# Editing a minibinder against a cyclophilin-like protein

The target is a cyclophilin-like domain-containing protein from Bacillota.

Target sequence: MSEIKITIRGREFKARLNHCAAAQALCYQMPMTVVMDELNGNEKYCYLKENLPTRSVYPNTIAAGDLMLFGGSCLVLFYKSFTTAYDYTVLGAIENPEGLAEAVGSGPVEVEFAVVSE

Starting binder sequence: LKAQIHQLEKMAQLLEKAKRQSSEGEPLSEGLRRDLRRALERSLESPAMPESLKEEYARQIAEARTYEDFSALEAQIEQAIEEARRELAQ

Here is the predicted structure of the unmutated complex.
Amino acid sequence: MSEIKITIRGREFKARLNHCAAAQALCYQMPMTVVMDELNGNEKYCYLKENLPTRSVYPNTIAAGDLMLFGGSCLVLFYKSFTTAYDYTVLGAIENPEGLAEAVGSGPVEVEFAVVSE
Amino acid sequence: LKAQIHQLEKMAQLLEKAKRQSSEGEPLSEGLRRDLRRALERSLESPAMPESLKEEYARQIAEARTYEDFSALEAQIEQAIEEARRELAQ
């Protein structure tokens, strides 16, 4: 289980990643800063340069702060809670998503991902 | 444009799930029809889509019930968007 820090417009959110191949591969790319684009008013996404190992499941419910992989390379950060129709590889989640929706805003946003040293 | 690509990949996933659940000619489950309908309606929001086509497709989306209905609509809407974009680029 890896602990990471997600920084958005100067705000820091602590997240925990699962013990899966996709999450491990994502951590190897950290620290990274990406621009994430908006879709549907509930998610920010970006396409990674490399495909990650996938294990898509139907999670049914998304919680604000969930971090997921759609397909092989689409990293998704959800900032609202809702029922989804789609399958994802579950990567992890922000532990306390309070203020996340405000931090990401309605348009494209720069997001920094870094492994926490401890 | 990136949002359009991501949306198309999500639509393709839904159609594949519908295909696996489909029995020839039978209506899809209520939940899956609702999900497909919503996804197709988002495709109609393309700026390239003519308003008159939006109304006709919205009617057809509301009437769709089977995997075959939704698959055909998705293909028609994609083609309409491509044709409209080609005309705007001229």
């Amino acid at each position: 289980m890896s602990e990471i820090k997600i920084t958005i417009r100067g705000r820091e959110f602590k997240a925990r990643l699962n013990h899966c191949a996709a999450a491990q591969a994502l951590c190897y790319q950290m620290p990274m800063t990406v621009v994430m684009d908006e879709l549907n008013g509930n998610e920010k996404y970006c396409y990674l340069k490399e495909n990650l190992p996938t294990r898509s499941v139907y999670p049914n419910t998304i919680a604000a702060g969930d971090l997921m992989l759609f397909g092989g390379s689409c990293l998704v950060l959800f900032y609202k809670s809702f029922t989804t129709a789609y399958d994802y590889t579950v990567l992890g989640a922000i532990e306390n998503p309070e203020g996340l929706a405000e931090a990401v805003g309605s348009g494209p946003v720069e997001v920094e991902f870094a492994v926490v040293s401890e | 444009l990136k949002a359009q690509i991501h949306q198309l990949e999500k639509m393709a996933q839904l159609l594949e799930k519908a295909k696996r659940q489909s029995s020839e000619g039978e209506p899809l489950s209520e939940g899956l029809r609702r999900d497909l309908r919503r996804a197709l309606e988002r495709s109609l929001e393309s700026p390239a889509m003519p308003e008159s086509l939006k109304e006709e497709y919205a009617r057809q989306i509301a009437e769709a019930r089977t995997y075959e209905d939704f698959s055909a609509l998705e293909a028609q809407i994609e083609q309409a968007i491509e044709e409209a974009r080609r005309e705007l680029a001229q």

Every structure and binding outcome here is predicted by computation, not measured.

## Ala2, Gln9, Phe14 and Leu42

In the starting binder, our first baseline, Lys2 contacts target Asp37 and Tyr45, Glu9 target Tyr47, Leu14 target Ala85 and Tyr86, and Arg42 target Asn40. Consider alanine in place of Lys2, glutamine in place of Glu9, phenylalanine in place of Leu14 and leucine in place of Arg42. Does this improve binding, or is it a liability?

It's a large predicted liability, leaving no reliable bound arrangement. Lost polar contacts may contribute, but no single edit can be blamed.

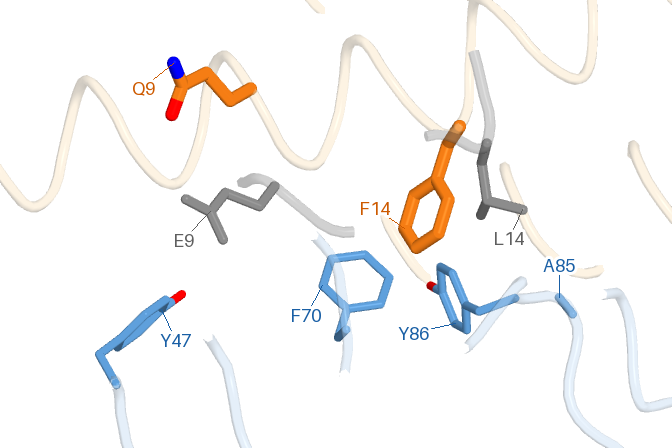
Phe14 and Gln9 overlaid on the baseline pose near target Tyr47, Phe70, Ala85 and Tyr86, with old side chains gray, new ones orange and target residues blue. Here and below, any dashes link polar atoms that lie close in one sampled model; only those that persist from model to model count as bonds in the text.

## Ser5, Asn13 and Met14

Binder Ile5 grazes target Tyr47, Gln13 lies against target Phe70 and hydrogen-bonds to the target's Asp87 backbone, and Leu14 meets target Ala85 and Tyr86. Is a mutant with serine in place of Ile5, asparagine in place of Gln13 and methionine in place of Leu14 a downgrade?

Yes, a steep predicted downgrade, with no dependable placement. Perhaps the shorter asparagine cannot reach that backbone.

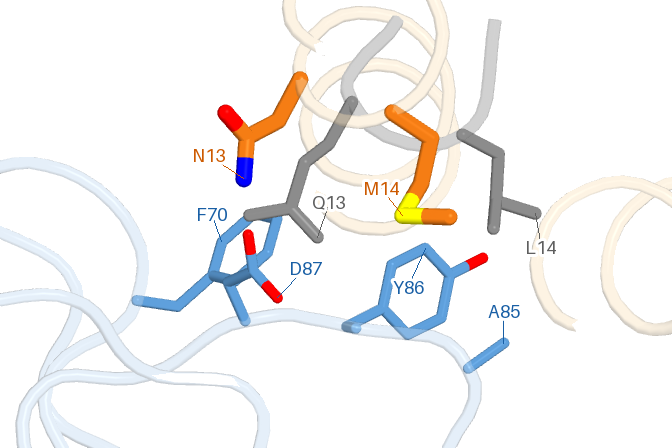
Asn13 and Met14 with target Phe70, Ala85, Tyr86 and Asp87.

## Phe9, Met35 and Gln42

Binder Glu9 and Arg42 hydrogen-bond to target Tyr47 and Asn40 respectively, while Asp35 touches target Ala85. True or false: phenylalanine in place of Glu9, methionine in place of Asp35 and glutamine in place of Arg42 would favor binding?

False; predicted binding suffers greatly, and the complex becomes uncertain. Extra hydrophobic surface may be a poor substitute for those hydrogen bonds.

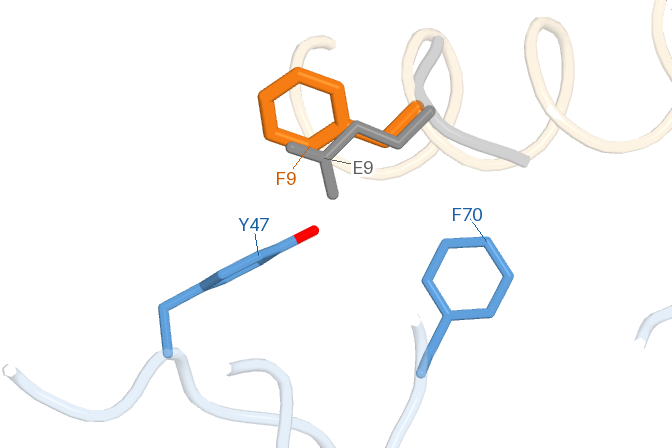
Phe9 with target Tyr47 and Phe70.

## Glu2, Glu3, Asn14 and Arg16

Binder Lys2 pairs with target Asp37 and, like Ala3, makes a backbone hydrogen bond to target Tyr45. Leu14 covers target Ala85 and Tyr86; binder Glu16 has no regular partner. Would you expect glutamate in place of both Lys2 and Ala3, asparagine in place of Leu14 and arginine in place of Glu16 to help engagement?

No, they are predicted to hinder it severely, and no clear binding mode emerges. Negative charge near target Asp37 is one plausible cause.

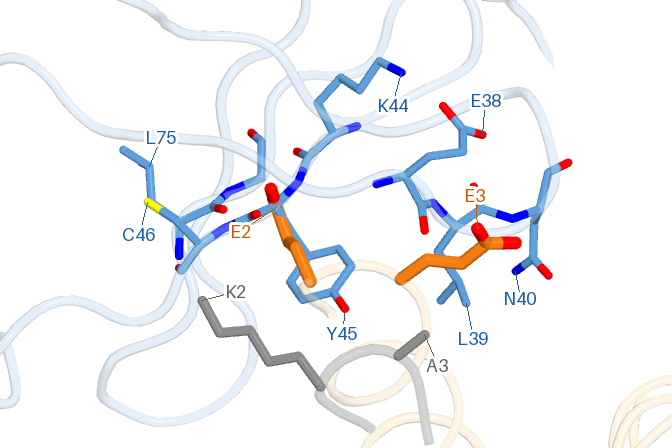
Glu2 and Glu3 overlaid on the baseline pose near target Glu38, Leu39, Lys44 and Tyr45.

## Gln2, Phe6, Phe40 and Arg87

Binder Lys2 contacts target Asp37 and Tyr45. His6 sits among target Leu39, Tyr45, Tyr47, Phe70 and Cys74 and hydrogen-bonds to target Glu43; binder Leu40 and Glu87 are outside the interface. Do glutamine in place of Lys2, phenylalanine in place of both His6 and Leu40, and arginine in place of Glu87 disrupt association?

No, predicted association is promoted, and this mutant becomes the baseline. Phe6 gives up the hydrogen bond but keeps the packing and reaches target Val76. Gln2 retains only packing against target Tyr45, while binder Gln7 gains a hydrogen bond to target Asn40. A nonpolar ring probably suits this largely hydrophobic pocket, though its contribution is not isolated.

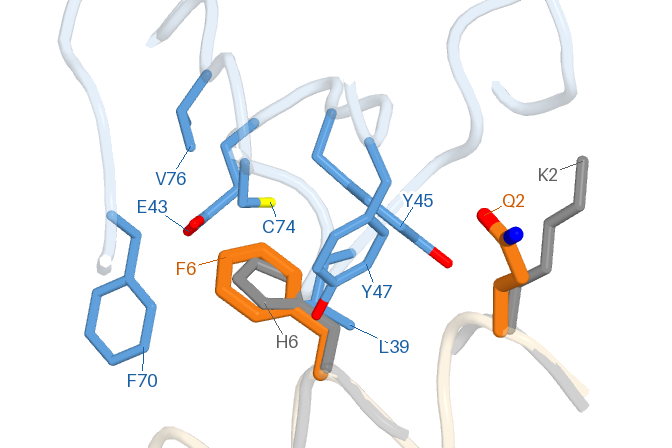
Phe6 and Gln2 with target Leu39, Glu43, Tyr45, Tyr47, Phe70, Cys74 and Val76.

## Val2, Asn3 and Tyr10

Binder Gln2 and Ala3 contact target Tyr45, while Lys10 runs along target Leu39, Phe70 and Tyr86 to a salt bridge with target Glu43. Do valine in place of Gln2, asparagine in place of Ala3 and tyrosine in place of Lys10 improve binding, or are they a liability?

They're a serious predicted liability, with no trustworthy structure to inspect. Tyrosine cannot supply the salt bridge, which may matter.

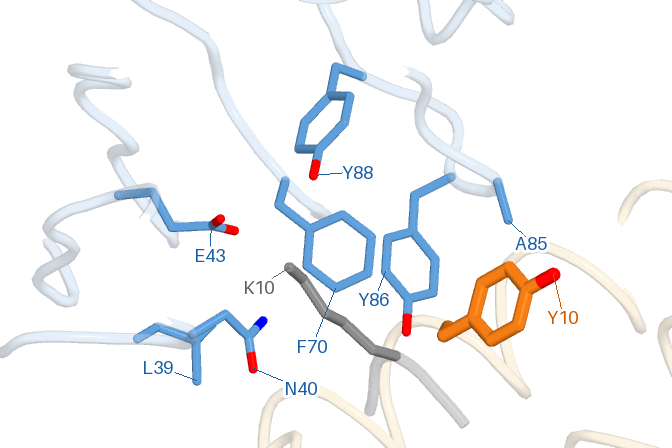
Tyr10 with target Leu39, Glu43, Phe70 and Tyr86.

## Leu3, Met10 and Tyr14

Binder Ala3 has its backbone bond to target Tyr45, Lys10 pairs with target Glu43, and Leu14 touches target Tyr86. Should we count leucine in place of Ala3, methionine in place of Lys10 and tyrosine in place of Leu14 as a downgrade?

Yes, a major one in the prediction, which leaves the binder's position unresolved. Methionine mimics lysine's length without its charge, and the other replacements may crowd the interface.

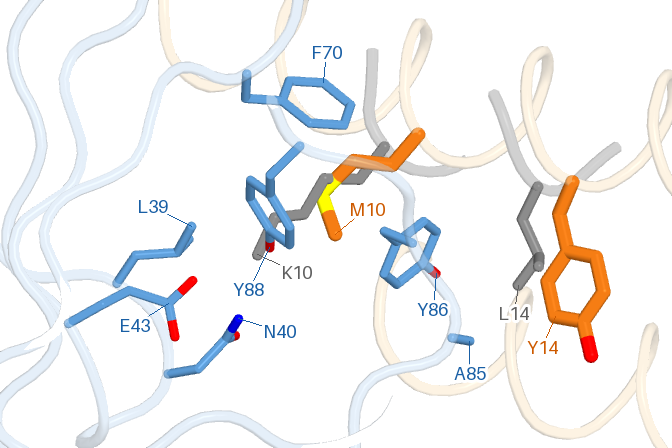
Met10 and Tyr14 with target Glu43, Phe70, Ala85 and Tyr86.

## Glu2, Arg6 and Arg10

Binder Gln2 leans on target Tyr45, Phe6 fills the hydrophobic pocket, and Lys10 bridges to target Glu43. True or false: glutamate in place of Gln2 and arginine in place of both Phe6 and Lys10 would favor binding?

False; binding is strongly disfavored in the model, and no convincing complex forms. Burying arginine's charge in the pocket is a likely cost.

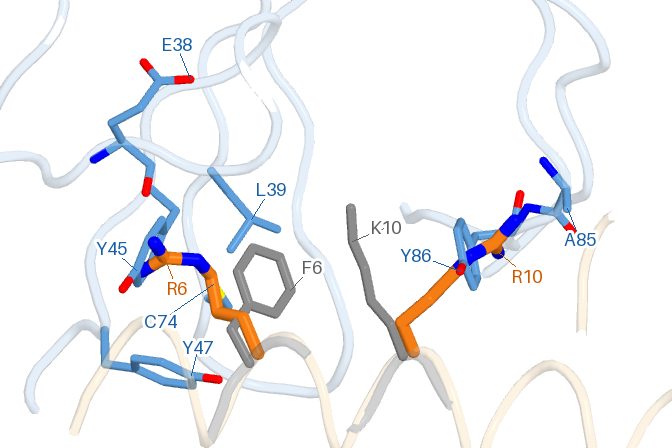
Arg6 and Arg10 overlaid on the baseline pose near target Leu39, Tyr45, Tyr47 and Tyr86.

## Arg9, Met10 and Phe14

Binder Glu9, Lys10 and Leu14 engage target Tyr47, Glu43 and Tyr86 respectively. Would you expect arginine in place of Glu9, methionine in place of Lys10 and phenylalanine in place of Leu14 to help?

No, modelled engagement falls sharply, and the docking is uncertain. Removing the charge at binder position 10 is again a suspect, though never tested alone.

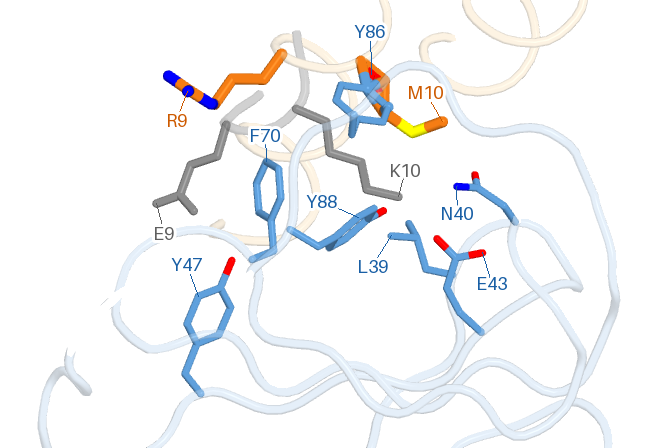
Met10 and Arg9 with target Glu43, Tyr47, Phe70 and Tyr86.

## Arg2, Gln42 and Asn46

Binder Gln2 touches target Tyr45, Arg42 hydrogen-bonds to target Asn40, and Ser46, in a binder loop, has no lasting partner. Do arginine in place of Gln2, glutamine in place of Arg42 and asparagine in place of Ser46 disrupt association?

No, predicted association is essentially unaffected, so the baseline stays. Arg2 restores the salt bridge to target Asp37 and the backbone bond to target Tyr45. Gln42 touches target Asn40 without hydrogen bonding, and binder Asn46 stays free. Gains and losses may cancel.

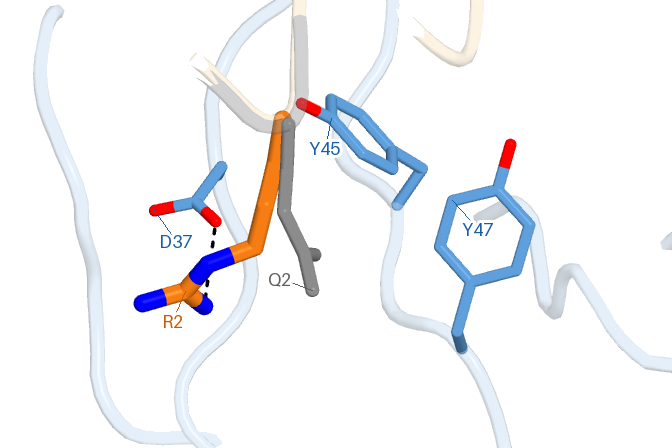
Arg2 with target Asp37, Tyr45 and Tyr47.

## Met2, Ala9, Trp10 and Met13

Along the binder's first helix, Gln2, Glu9, Lys10 and Gln13 meet target Tyr45, Tyr47, Glu43 and Asp87 respectively. Take methionine in place of both Gln2 and Gln13, alanine in place of Glu9 and tryptophan in place of Lys10. Does this improve binding, or is it a liability?

It's a heavy predicted liability, without a credible bound geometry. Stripping several polar contacts at once probably costs more than the nonpolar replacements return.

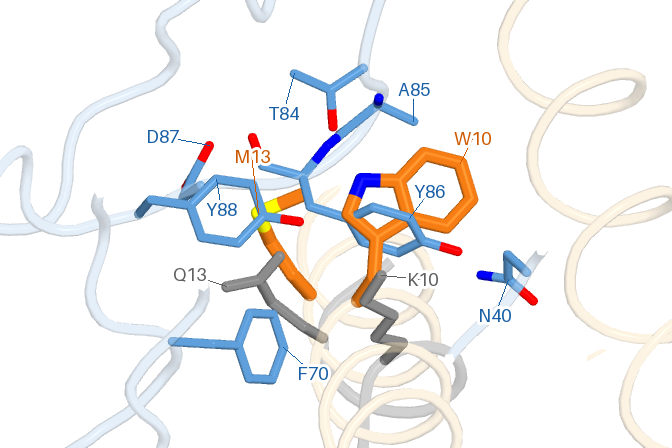
Trp10 and Met13 overlaid on the baseline pose near target Phe70, Tyr86, Asp87 and Tyr88.

## Arg16, Arg54 and Arg80

Binder Glu16, Lys54 and Ala80, on the first, third and fourth helices, make no consistent target contact. Is arginine in place of all three a downgrade?

No, it is a large predicted upgrade and becomes the baseline. None of the arginines settles against the target, although binder Ser43 and Ser46 gain hydrogen bonds to target Tyr86 and Asn40 respectively, and some first-helix packing is lost. The contacts don't readily explain so large a gain; overall charge or helix stability might.

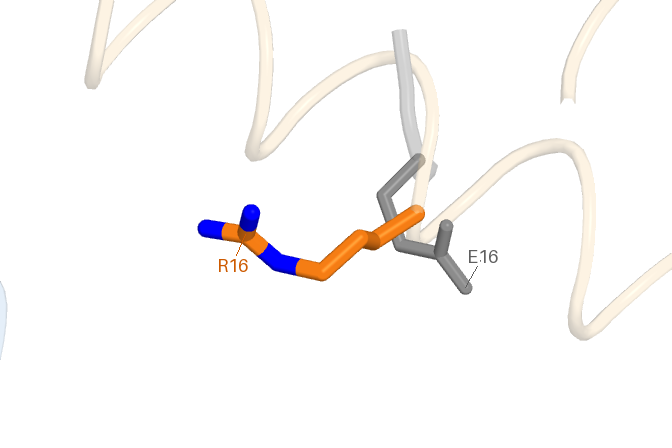
Arg16, with no target residue close enough to draw.

## Met3, Ile14 and Asp46

Binder Ala3 makes its backbone bond to target Tyr45, Leu14 covers target Ala85 and Tyr86, and Ser46 now hydrogen-bonds to target Asn40. True or false: methionine in place of Ala3, isoleucine in place of Leu14 and aspartate in place of Ser46 would favor binding?

False; predicted binding is far poorer. Ile14 keeps leucine's partners, but both hydrogen bonds go: Met3 rests on target Leu39, which Asp46 only brushes. Binder Phe6 also loses target Val76, and binder Gln7 and Ser43 lose their hydrogen bonds, suggesting that the binder sits differently.

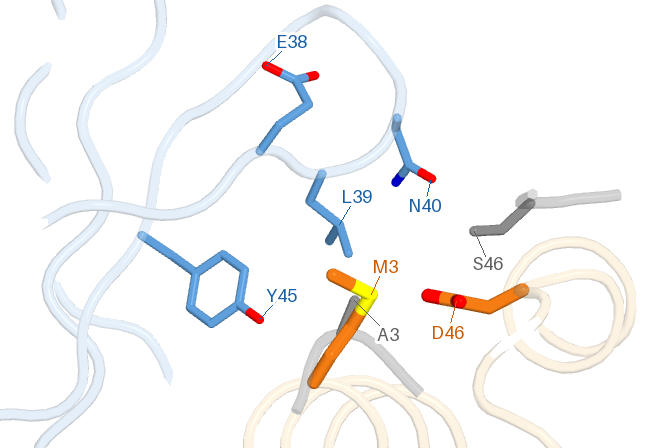
Met3 and Asp46 with target Glu38, Leu39, Asn40 and Tyr45.

## Glu2, Arg10, Arg75 and Glu80

Binder Gln2 lies against target Tyr45 and Tyr47, and Lys10 pairs with target Glu43; binder Ala75 and Arg80 are off the interface. Would you expect glutamate in place of both Gln2 and Arg80, with arginine in place of both Lys10 and Ala75, to help engagement?

No, they are predicted to hinder it. Arg10 keeps the salt bridge and adds a hydrogen bond to target Tyr88, but Glu2 sits near target Asp37, and binder Gln7 loses its hydrogen bond. Repulsion between the two acids is a plausible cause, as is losing binder Arg80.

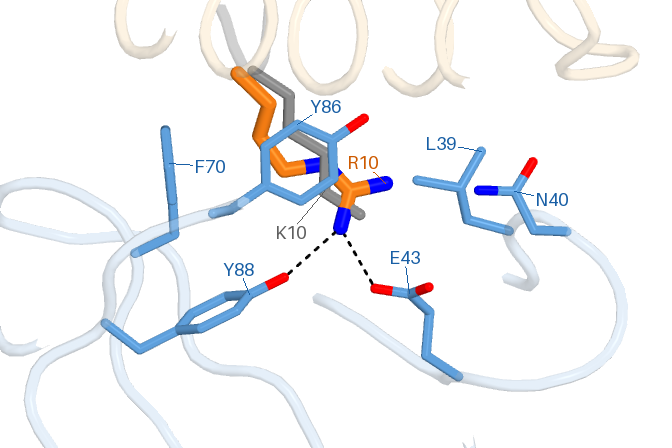
Arg10 with target Glu43, Phe70, Tyr86 and Tyr88.

## Tyr6, Ser9 and Glu17

Binder Phe6 reaches target Val76 in the pocket, Glu9 hydrogen-bonds to target Tyr47, and Lys17 engages the target's Ala85 backbone and Asp87 carboxylate. Do tyrosine in place of Phe6, serine in place of Glu9 and glutamate in place of Lys17 disrupt association?

Yes, predicted association is badly disrupted. Tyr6, like the original histidine, hydrogen-bonds to target Glu43 and misses target Val76. Ser9 scarcely reaches target Tyr47, and Glu17 faces the like charge of target Asp87. Each could contribute.

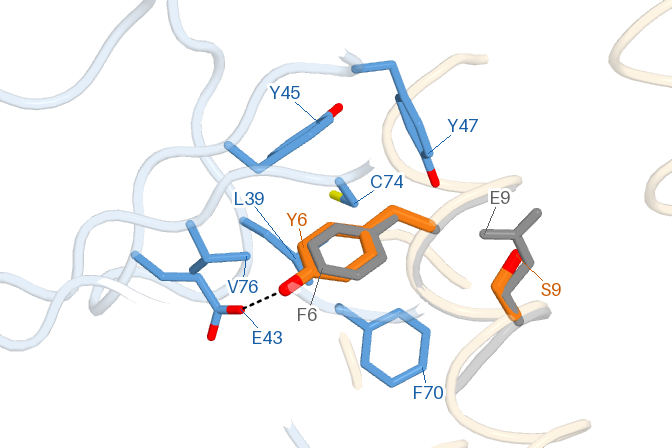
Tyr6 and Ser9 with target Glu43, Tyr45, Tyr47, Phe70 and Val76.

## Met7, Leu70 and Glu75

Binder Gln7 hydrogen-bonds to target Asn40, while the binder's own Phe70 and Ala75, on its fourth helix, lack stable target contacts. Do methionine in place of Gln7, leucine in place of Phe70 and glutamate in place of Ala75 improve binding, or are they a liability?

They improve predicted binding and are kept. Met7 trades the hydrogen bond for packing against target Leu39, and the other two remain off the interface. Binder Lys10 gains a hydrogen bond to target Tyr88, while Phe6 loses target Tyr47. Methionine may extend the hydrophobic patch, though the credit belongs to the set.

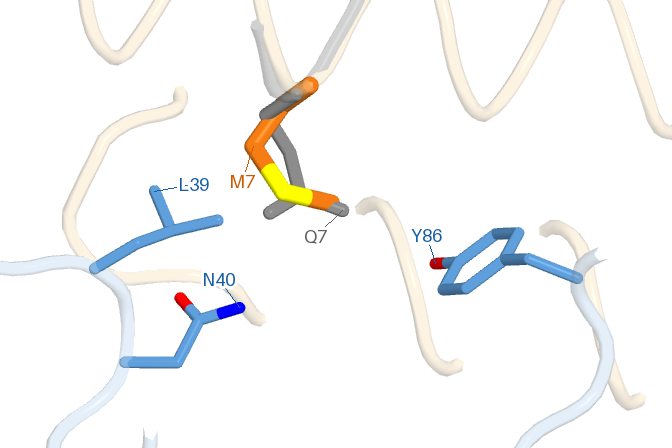
Met7 with target Leu39, Asn40 and Tyr86.

## What does this target want from a binder?

That last mutant is the best overall, far ahead of the start in predicted binding and with a confidently modelled interface. It carries Gln2, Phe6, Met7, Arg16, Phe40, Arg54, Leu70, Glu75, Arg80 and Arg87.

Final binder sequence: LQAQIFMLEKMAQLLRKAKRQSSEGEPLSEGLRRDLRRAFERSLESPAMPESLREEYARQIAEARTYEDLSALEEQIEQRIEEARRRLAQ

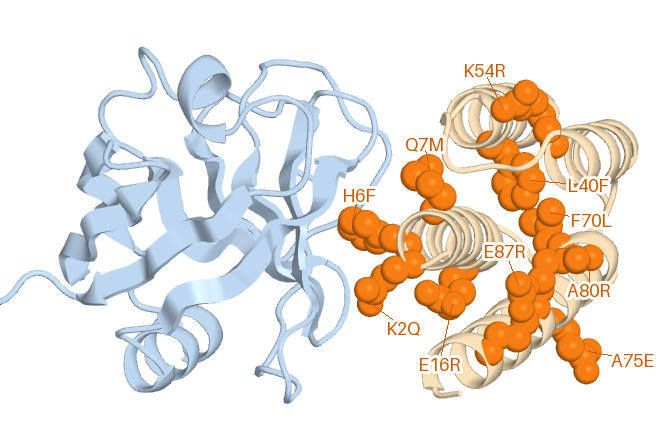
The final complex, with the target pale blue, the binder pale orange and side chains that differ from the start as orange spheres.

Because edits always come in groups, preferences at single positions are inferences. The predictions favor an interface carried by the binder's first helix, with a nonpolar aromatic ring at position 6 among target Leu39, Tyr45, Phe70, Cys74 and Val76, and a flexible hydrophobic neighbor at 7. They favor keeping a small residue at 3 and leucine at 14, the latter over target Ala85 and Tyr86.

Around this core, they favor positive side chains at 10 and 17 for target Glu43 and Asp87, and hydrogen-bonding ones at 9 and 13 long enough to reach the target's Tyr47 and Asp87 backbone. Binder serines 43 and 46 add bonds to target Tyr86 and Asn40, and the arginines at 16, 54 and 80 help as a group without direct contact.

The predictions disfavor acids at binder positions 2 and 17, a polar or charged group at 6, an uncharged residue at 10 and added bulk at 3.